The binder covered a largely nonpolar surface of a bacterial non-specific lipid-transfer protein, where a helix lies beside several strands and a glycine-rich stretch leaves backbone open to hydrogen bonding.

Target sequence: MRVLASVLQTGSDRPADALERHLVRLGAANAYEQAGVGPEDISVAEVHDATAIGEIIQSEVLGLCPAGEGGPMAERGETRIGGRIPINPSGGLESKGHPIGATGLGQIFELVAQLRGEAGARQVEGARIAIAENGGGLRGVEEAVACITLLGR

Starting binder sequence: SLSPRERRAVFERKVSKGSREMARLERELARVRANKSISDEERMKQASDVEIAQAPVQHYLIKAVLSYLQ

Structure prediction before any mutation:
């Protein structure tokens, strides 16, 4: 297991419709550049969200699909284990019930297990490059801060 | 050049430090969220301030864990 990137990104003072400046998009772009990979290389993701709509938004701003395509992608089952780009194989925040403070480490432990082939029934086949995203606080229309981690096998 | 025992001790000290601070912040967040004597707007603002403070602590812990596992 290797650490490819580790980014702590603060939010911008953006208009709501300036999605190119979304803090997660900016942080992910920085992380991809540090790692020398693109979003198309991601095998598995853990994103910080309590809802299906939030997961959809995070999938888009992480670049795992084009803007507006997150809902259709999820409906086609592409984000499930066995799909094209599994998101939250751990079950996400809803199934964990954890406070935000414990969430980031939980994501890391899941992705390390995935990259090592140790996830058992949740195992994503071919897990090679993983991304974790979590955030908190409020700044205008978005989270105030996000932590983005890229890991490789 | 730390020995394996020394590497573990450094890791354990970092995790202990970060975990204590995170626990303090989680208690503060719980108090804020349970405070029904203030408006919903003020509660959200205070919770946001705590979550902003949690981010660098979480980042520190993530780095400590990854450094030890790598």
């Amino acid at each position: 297991m290797r650490v490819l990137a580790s980014v702590l990104q603060t939010g911008s003072d953006r208009p709501a419709d300036a999605l190119e400046r979304h803090l997660v998009r900016l942080g992910a772009a920085n992380a991809y550049e540090q790692a020398g990979v693109g979003p198309e290389d991601i095998s598995v993701a853990e994103v910080h969200d309590a809802t299906a709509i939030g997961e959809i938004i995070q999938s888009e701003v992480l670049g795992l699909c084009p803007a507006g395509e997150g809902g259709p992608m999820a409906e086609r089952g592409e984000t499930r284990i066995g799909g094209r780009i599994p998101i939250n194989p751990s079950g996400g925040l809803e199934s964990k019930g954890h406070p935000i403070g414990a969430t980031g480490l939980g994501q890391i432990f899941e992705l390390v297990a995935q990259l090592r082939g140790e996830a058992g029934a949740r195992q994503v086949e071919g897990a090679r490059i993983a991304i974790a995203e979590n955030g908190g606080g409020l700044r205008g229309v978005e989270e105030a801060v996000a932590c983005i981690t890229l890991l490789g096998r | 050049s730390l020995s394996p025992r020394e590497r573990r001790a450094v890791f354990e000290r970092k995790v202990s430090k970060g975990s204590r601070e995170m626990a303090r912040l989680e208690r503060e967040l719980a108090r804020v969220r349970a405070n029904k004597s203030i408006s919903d707007e003020e509660r959200m603002k205070q919770a946001s301030d705590v979550e902003i403070a949690q981010a660098p602590v979480q980042h520190y812990l993530i780095k400590a864990v990854l450094s030890y596992l790598q």

The 70-residue minibinder laid its second helix along this surface, from S48 and E51 near target G137 to L66 and L69 near target I108 and V112. Every structure and binding outcome described here was predicted by computation, not measured. Each variant was made from the best binder so far, called the parent, and compared with it.

## Variant 1: positions 26 and 51

Mutating E to F at position 26 and E to D at position 51 gave a poorer predicted binder. In the parent, E26 grazed target P99 and G101, while E51 lay against target G136 and hydrogen-bonded to the G137 backbone. The shorter aspartate may have fallen short of this stretch, but the variant could not be placed reliably on the target.

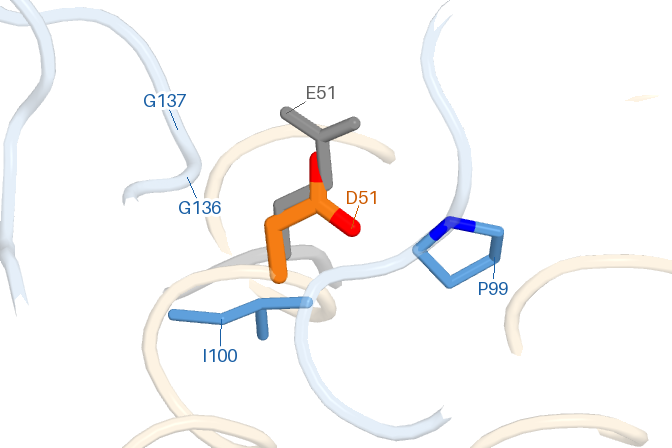
E to D at position 51 near target G136 and G137, with the old side chain gray, the new one orange and target residues blue. Here and below, any dashes link polar atoms that lie close in one sampled model; the text goes by what most predictions agree on, which may be fewer bonds.

## Variant 2: positions 22 and 69

With M to I at position 22 and L to R at position 69, the binder underperformed in silico. M22 had only brushed target G101, whereas L69 had rested on target V112. A charged arginine would plausibly suit that nonpolar partner less well, although no dependable complex emerged to show it.

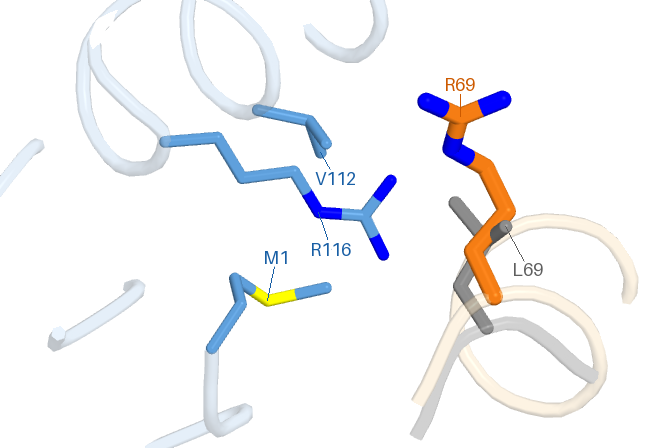
L to R at position 69, with target M1, V112 and R116.

## Variant 3: positions 29 and 69

The combination of L to R at position 29 and L to F at position 69 also underperformed in silico. L29 had made no consistent contact with the target. Phenylalanine kept position 69 nonpolar, so its shape beside target V112 may have mattered, but the variant's binding geometry was too uncertain to tell.

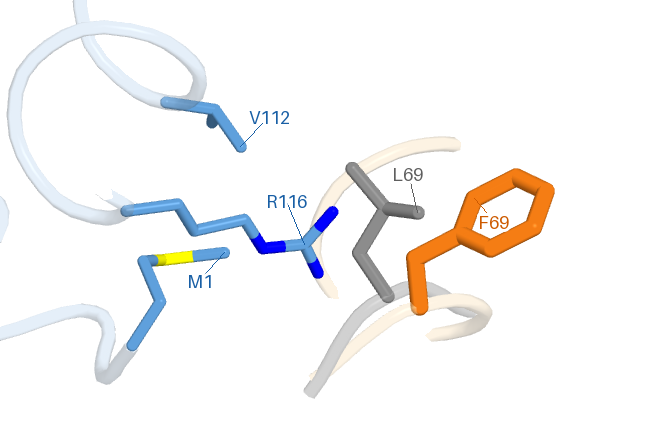
L to F at position 69, with target M1, V112 and R116.

## Variant 4: positions 59 and 66

Changing H to Y at position 59 and L to Y at position 66 produced a far poorer predicted binder. H59 had hydrogen-bonded to target S6 and touched L8 and C147, and L66 had nestled among target M1, V3, I108 and L151. Tyrosine may have crowded either site, though the modelling settled on no trustworthy arrangement. The starting design remained the parent.

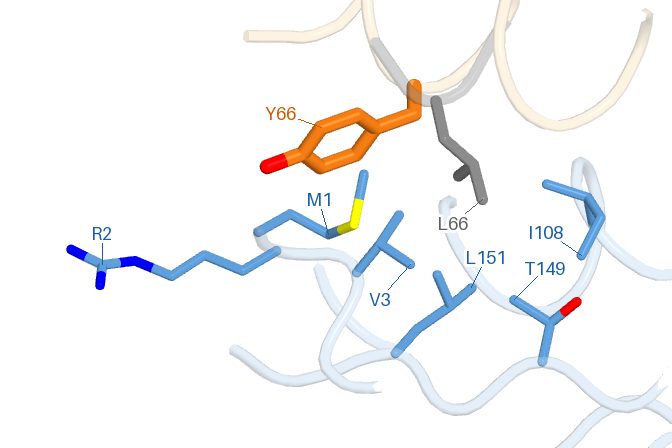
L to Y at position 66 among target M1, V3, I108 and L151.

## Variant 5: positions 15 and 58

A variant with V to F at position 15 and Q to L at position 58 outperformed the parent in silico. F15 reached from the binder's first helix to target L105, where valine had made no steady contact. Q58 had hydrogen-bonded to target N134 and the G104 backbone; leucine exchanged those bonds for packing against target I100, G101, G104, N134 and C147. Added nonpolar contact probably explained the gain, though neither mutation could be credited alone. Both were carried forward.

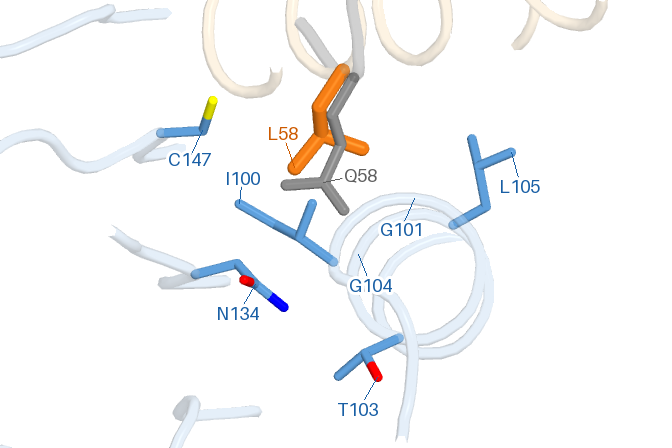
Q to L at position 58, with target I100, G101, G104, N134 and C147.

## Variant 6: positions 63 and 65

Introducing K to Y at position 63 and V to W at position 65 made a poorer predicted binder than the new parent. Tyrosine, like lysine, only skimmed target S6. Tryptophan kept valine's contact with target F109 and added I108, while binder L58 and H59 shifted partners. The large ring may have disturbed the seating of the helix.

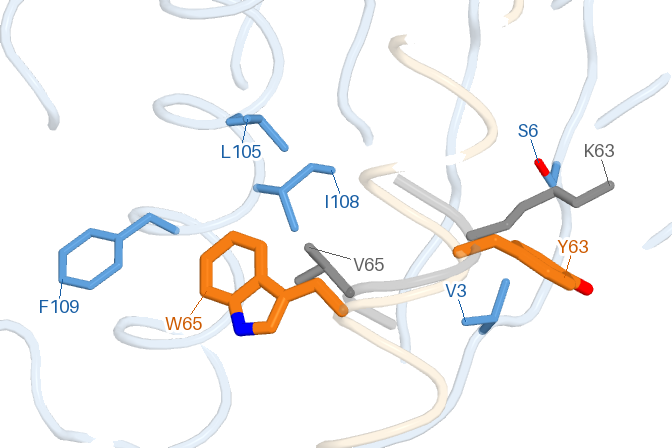
V to W at position 65 and K to Y at position 63, with target S6, I108 and F109.

## Variant 7: positions 62 and 63

The variant carrying I to L at position 62 and K to T at position 63 underperformed in silico. L62 still met target I108 and also reached L105, while T63 lost only a faint contact with target S6. These contacts did not explain the decline.

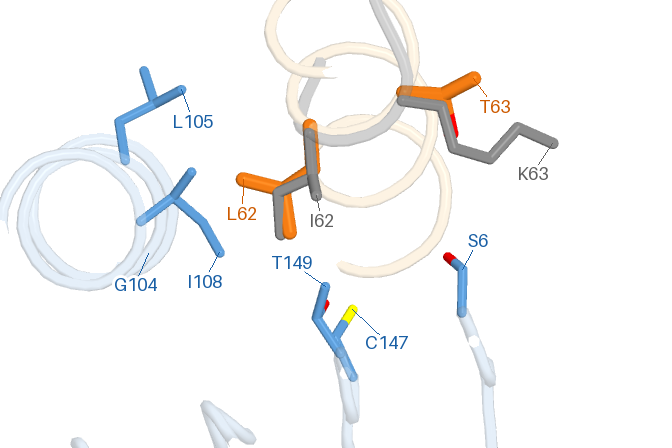
I to L at position 62 and K to T at position 63, with target S6, L105 and I108.

## Variant 8: positions 15 and 62

Mutations of F to R at position 15 and I to T at position 62 yielded a poorer predicted binder. Arginine lost the ring's contact with target L105. Threonine stayed against target I108 but brought a hydroxyl to a nonpolar site. Either loss of hydrophobic character could have been responsible.

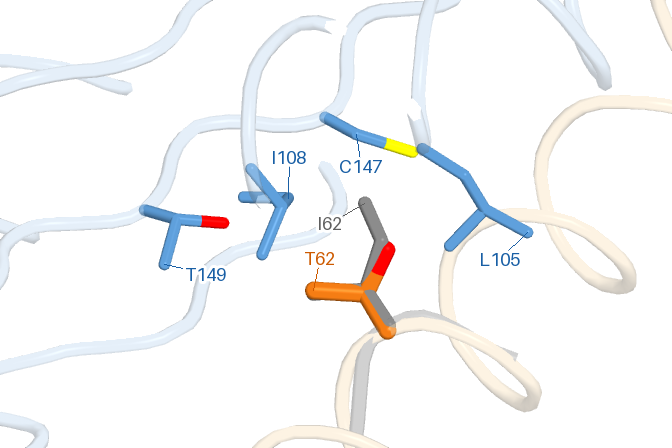
I to T at position 62, with target L105, I108, C147 and T149.

## Variant 9: positions 51 and 59

With E to S at position 51 and H to N at position 59, the design underperformed in silico. S51 still touched target G136 but no longer packed against or hydrogen-bonded to G137. N59 preserved the bond to target S6 and lost contact with L8. The smaller side chains apparently covered too little of the surface.

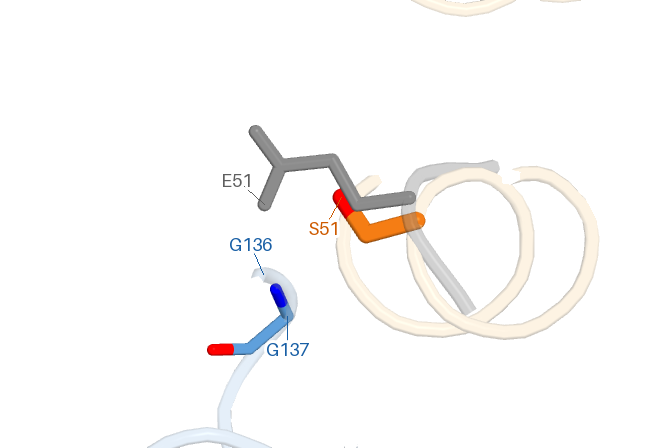
E to S at position 51 beside target G136 and G137.

## Variant 10: positions 52 and 58

Pairing I to L at position 52 with L to A at position 58 gave a poorer predicted binder. L52 kept target A144 and gained V145, but of the target residues around L58, alanine reached only I100. Binder H59 and I62 picked up target C147 and G104, respectively, seemingly without making up for the missing leucine.

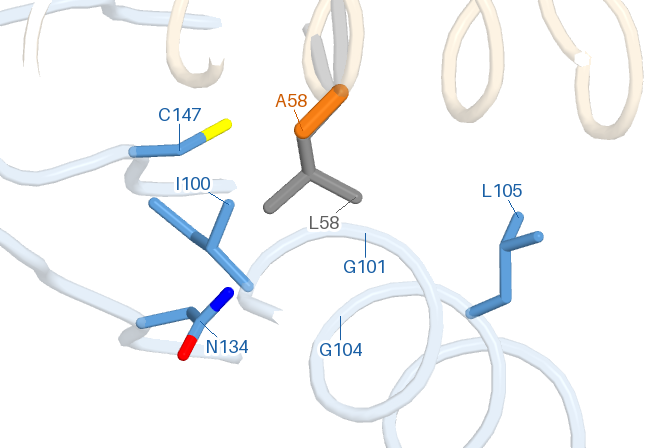
L to A at position 58, with target I100, G104, N134 and C147.

## Variant 11: positions 66 and 69

After mutation of L to F at position 66 and L to V at position 69, the binder underperformed by a wide margin in silico. F66 traded target M1 for V112. V69 lost both the packing against target V112 and the hydrogen bond from its own backbone to target R116. A rigid ring and a shortened neighbor probably fitted this patch less well than the leucines.

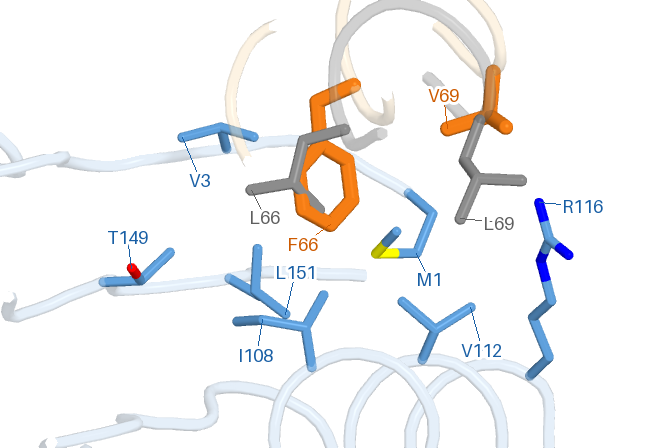
L to F at position 66 and L to V at position 69, with target M1, V3, I108, V112 and R116.

## Variant 12: positions 15 and 26

Changing F to Y at position 15 and E to F at position 26 resulted in a poorer predicted binder. The positions kept their respective partners, target L105 and P99, although binder Q70 slipped away from target V3. Tyrosine's hydroxyl may have been unwelcome beside a leucine, but the contacts offered no clear cause.

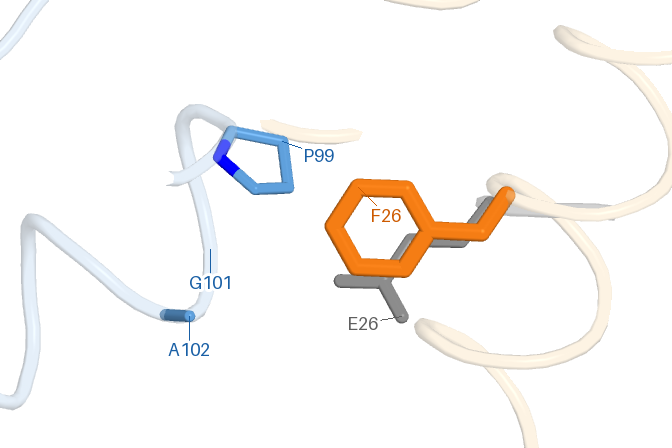
E to F at position 26 near target P99, G101 and A102.

## Variant 13: positions 59 and 62

The variant with H to M at position 59 and I to V at position 62 roughly matched the parent in silico and was not carried forward. Methionine gave up the hydrogen bond to target S6 and the L8 contact, lying instead against target S6, V7 and C147. Packing may therefore have substituted for the bond. Valine, nonpolar and beta-branched like isoleucine, maintained contact with target I108.

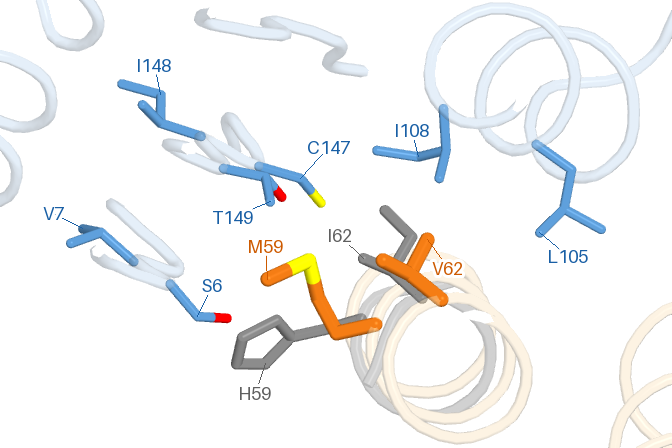
H to M at position 59 and I to V at position 62, with target S6, V7, I108 and C147.

## Variant 14: positions 48 and 54

Mutating S to N at position 48 and Q to E at position 54 left predicted binding about the same, and the parent was retained. N48 reproduced serine's hydrogen bond to the target L138 backbone, and E54 stayed on target I100. Binder E51 lost its bond to the target G137 backbone, suggesting that this bond was not essential in itself.

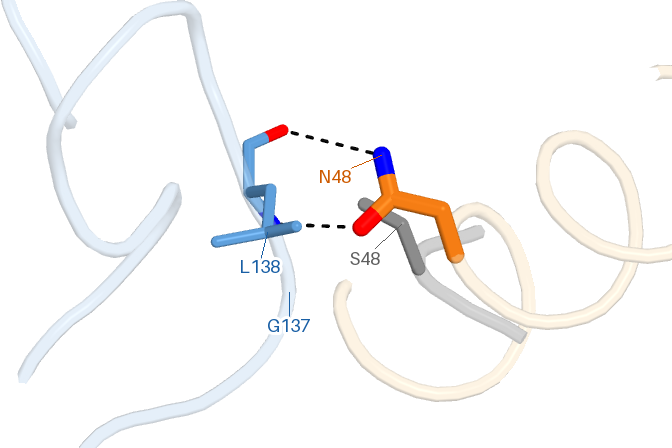
S to N at position 48 beside target G137 and L138.

## Variant 15: positions 51 and 62

Together, E to R at position 51 and I to M at position 62 made a much poorer predicted binder. Arginine reached target I100 and hydrogen-bonded to the backbone of G135 instead of G137. Methionine remained on target I108, while binder L58 lost target G101 and C147. The reversed charge or the longer side chains may have unsettled the packing between these positions.

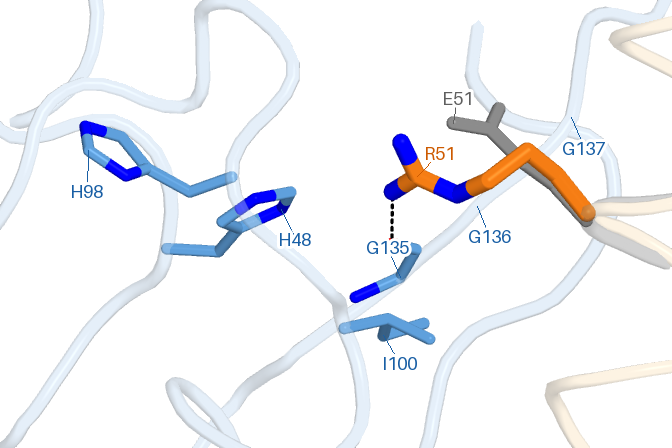
E to R at position 51, with target I100, G135, G136 and G137.

## Variant 16: positions 51 and 66

A binder bearing E to I at position 51 and L to F at position 66 greatly underperformed in silico. Isoleucine lay against target G136 and G137 without glutamate's hydrogen bond. F66 kept leucine's partners and added target V112, but binder V65 lost target F109. As in variants 4 and 11, a ring at position 66 accompanied a large decline, pointing to a poor steric fit, although none of these variants isolated it.

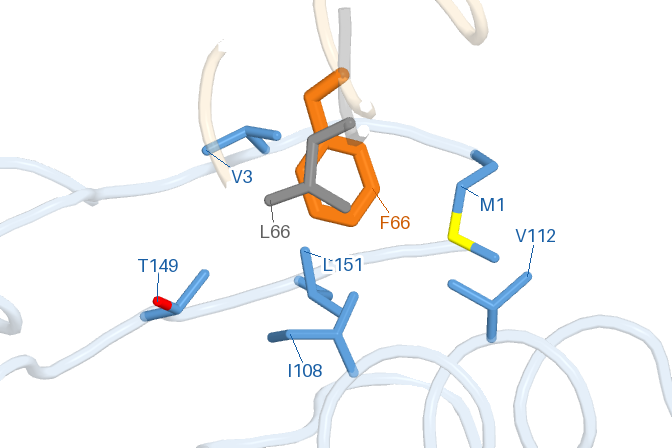
L to F at position 66 among target M1, V3, I108, V112 and L151.

## Variant 17: positions 55 and 70

Combining A to L at position 55 with Q to V at position 70 gave a better predicted binder. Alanine had touched only target V145, whereas leucine also reached target I100, G135, A146 and C147. Nearby, binder P56 gained target L8 and binder H59 gained target C147. Position 70 moved from target R2 and V3 to M1. Filling space between the target's helix and strands seemed the likeliest benefit, though V70 may have contributed. Both mutations entered the parent.

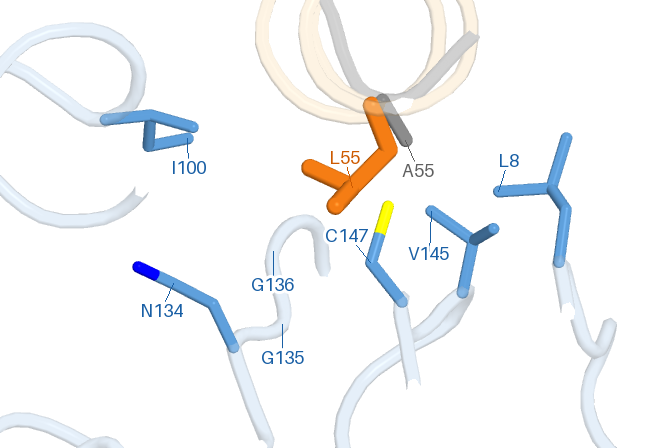
A to L at position 55, with target I100, G135, V145 and C147.

## Variant 18: positions 26 and 58

With E to W at position 26 and L to K at position 58, the variant severely underperformed its parent in silico. W26 met target A102 in place of P99. K58 hydrogen-bonded to target N134 and touched T103, but lost leucine's packing against target G104 and C147. Placing a charge in this mostly nonpolar site probably cost more than the bond returned.

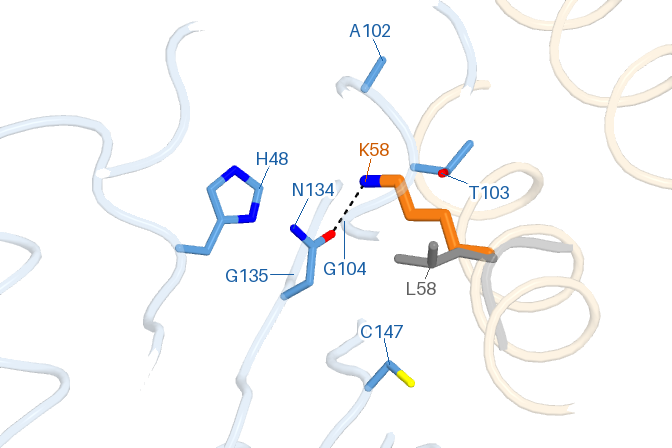
L to K at position 58, with target T103, G104, N134 and C147.

## What the predictions favored

The best design was variant 17, a far better predicted binder than the start, with a confidently modelled interface. It carried V to F at position 15, A to L at position 55, Q to L at position 58 and Q to V at position 70.

Final binder sequence: SLSPRERRAVFERKFSKGSREMARLERELARVRANKSISDEERMKQASDVEIAQLPVLHYLIKAVLSYLV

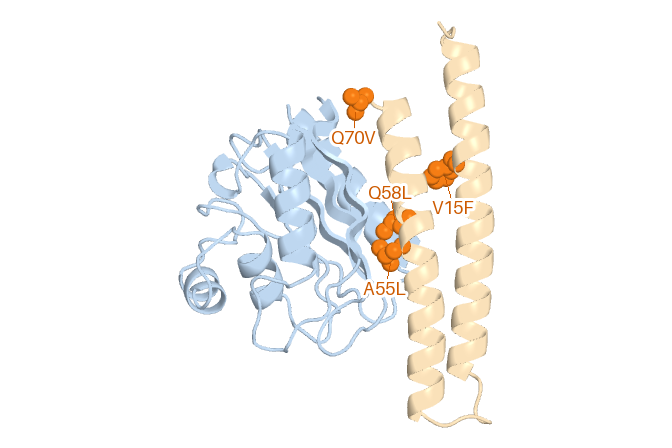
The final complex, with the target pale blue, the binder pale orange and side chains that differ from the start as orange spheres.

Because mutations came in pairs, preferences at single positions remained inferences. The predictions favored an aliphatic face on the binder's second helix: leucines at 55 and 58 between the target's helix and strands, isoleucine or perhaps valine at 62 against target I108, and leucines at 66 and 69 toward target V3, L151 and R116. Binder F15 and L61 covered target L105, while binder V65 covered target F109.

At the glycine-rich stretch, the predictions favored glutamate at binder position 51 and accepted serine or asparagine at 48 for bonding to target backbone. Position 59 tolerated histidine or methionine beside target S6. They disfavored aromatic rings at 66, a tiny or charged residue at 58, and each replacement tried for E51 or L69, with weaker evidence against large rings at 26 and 65 and polar groups at 15 and 62. Added bulk appeared useful where a nonpolar side chain could reach uncovered surface, and costly where an aliphatic one already fitted.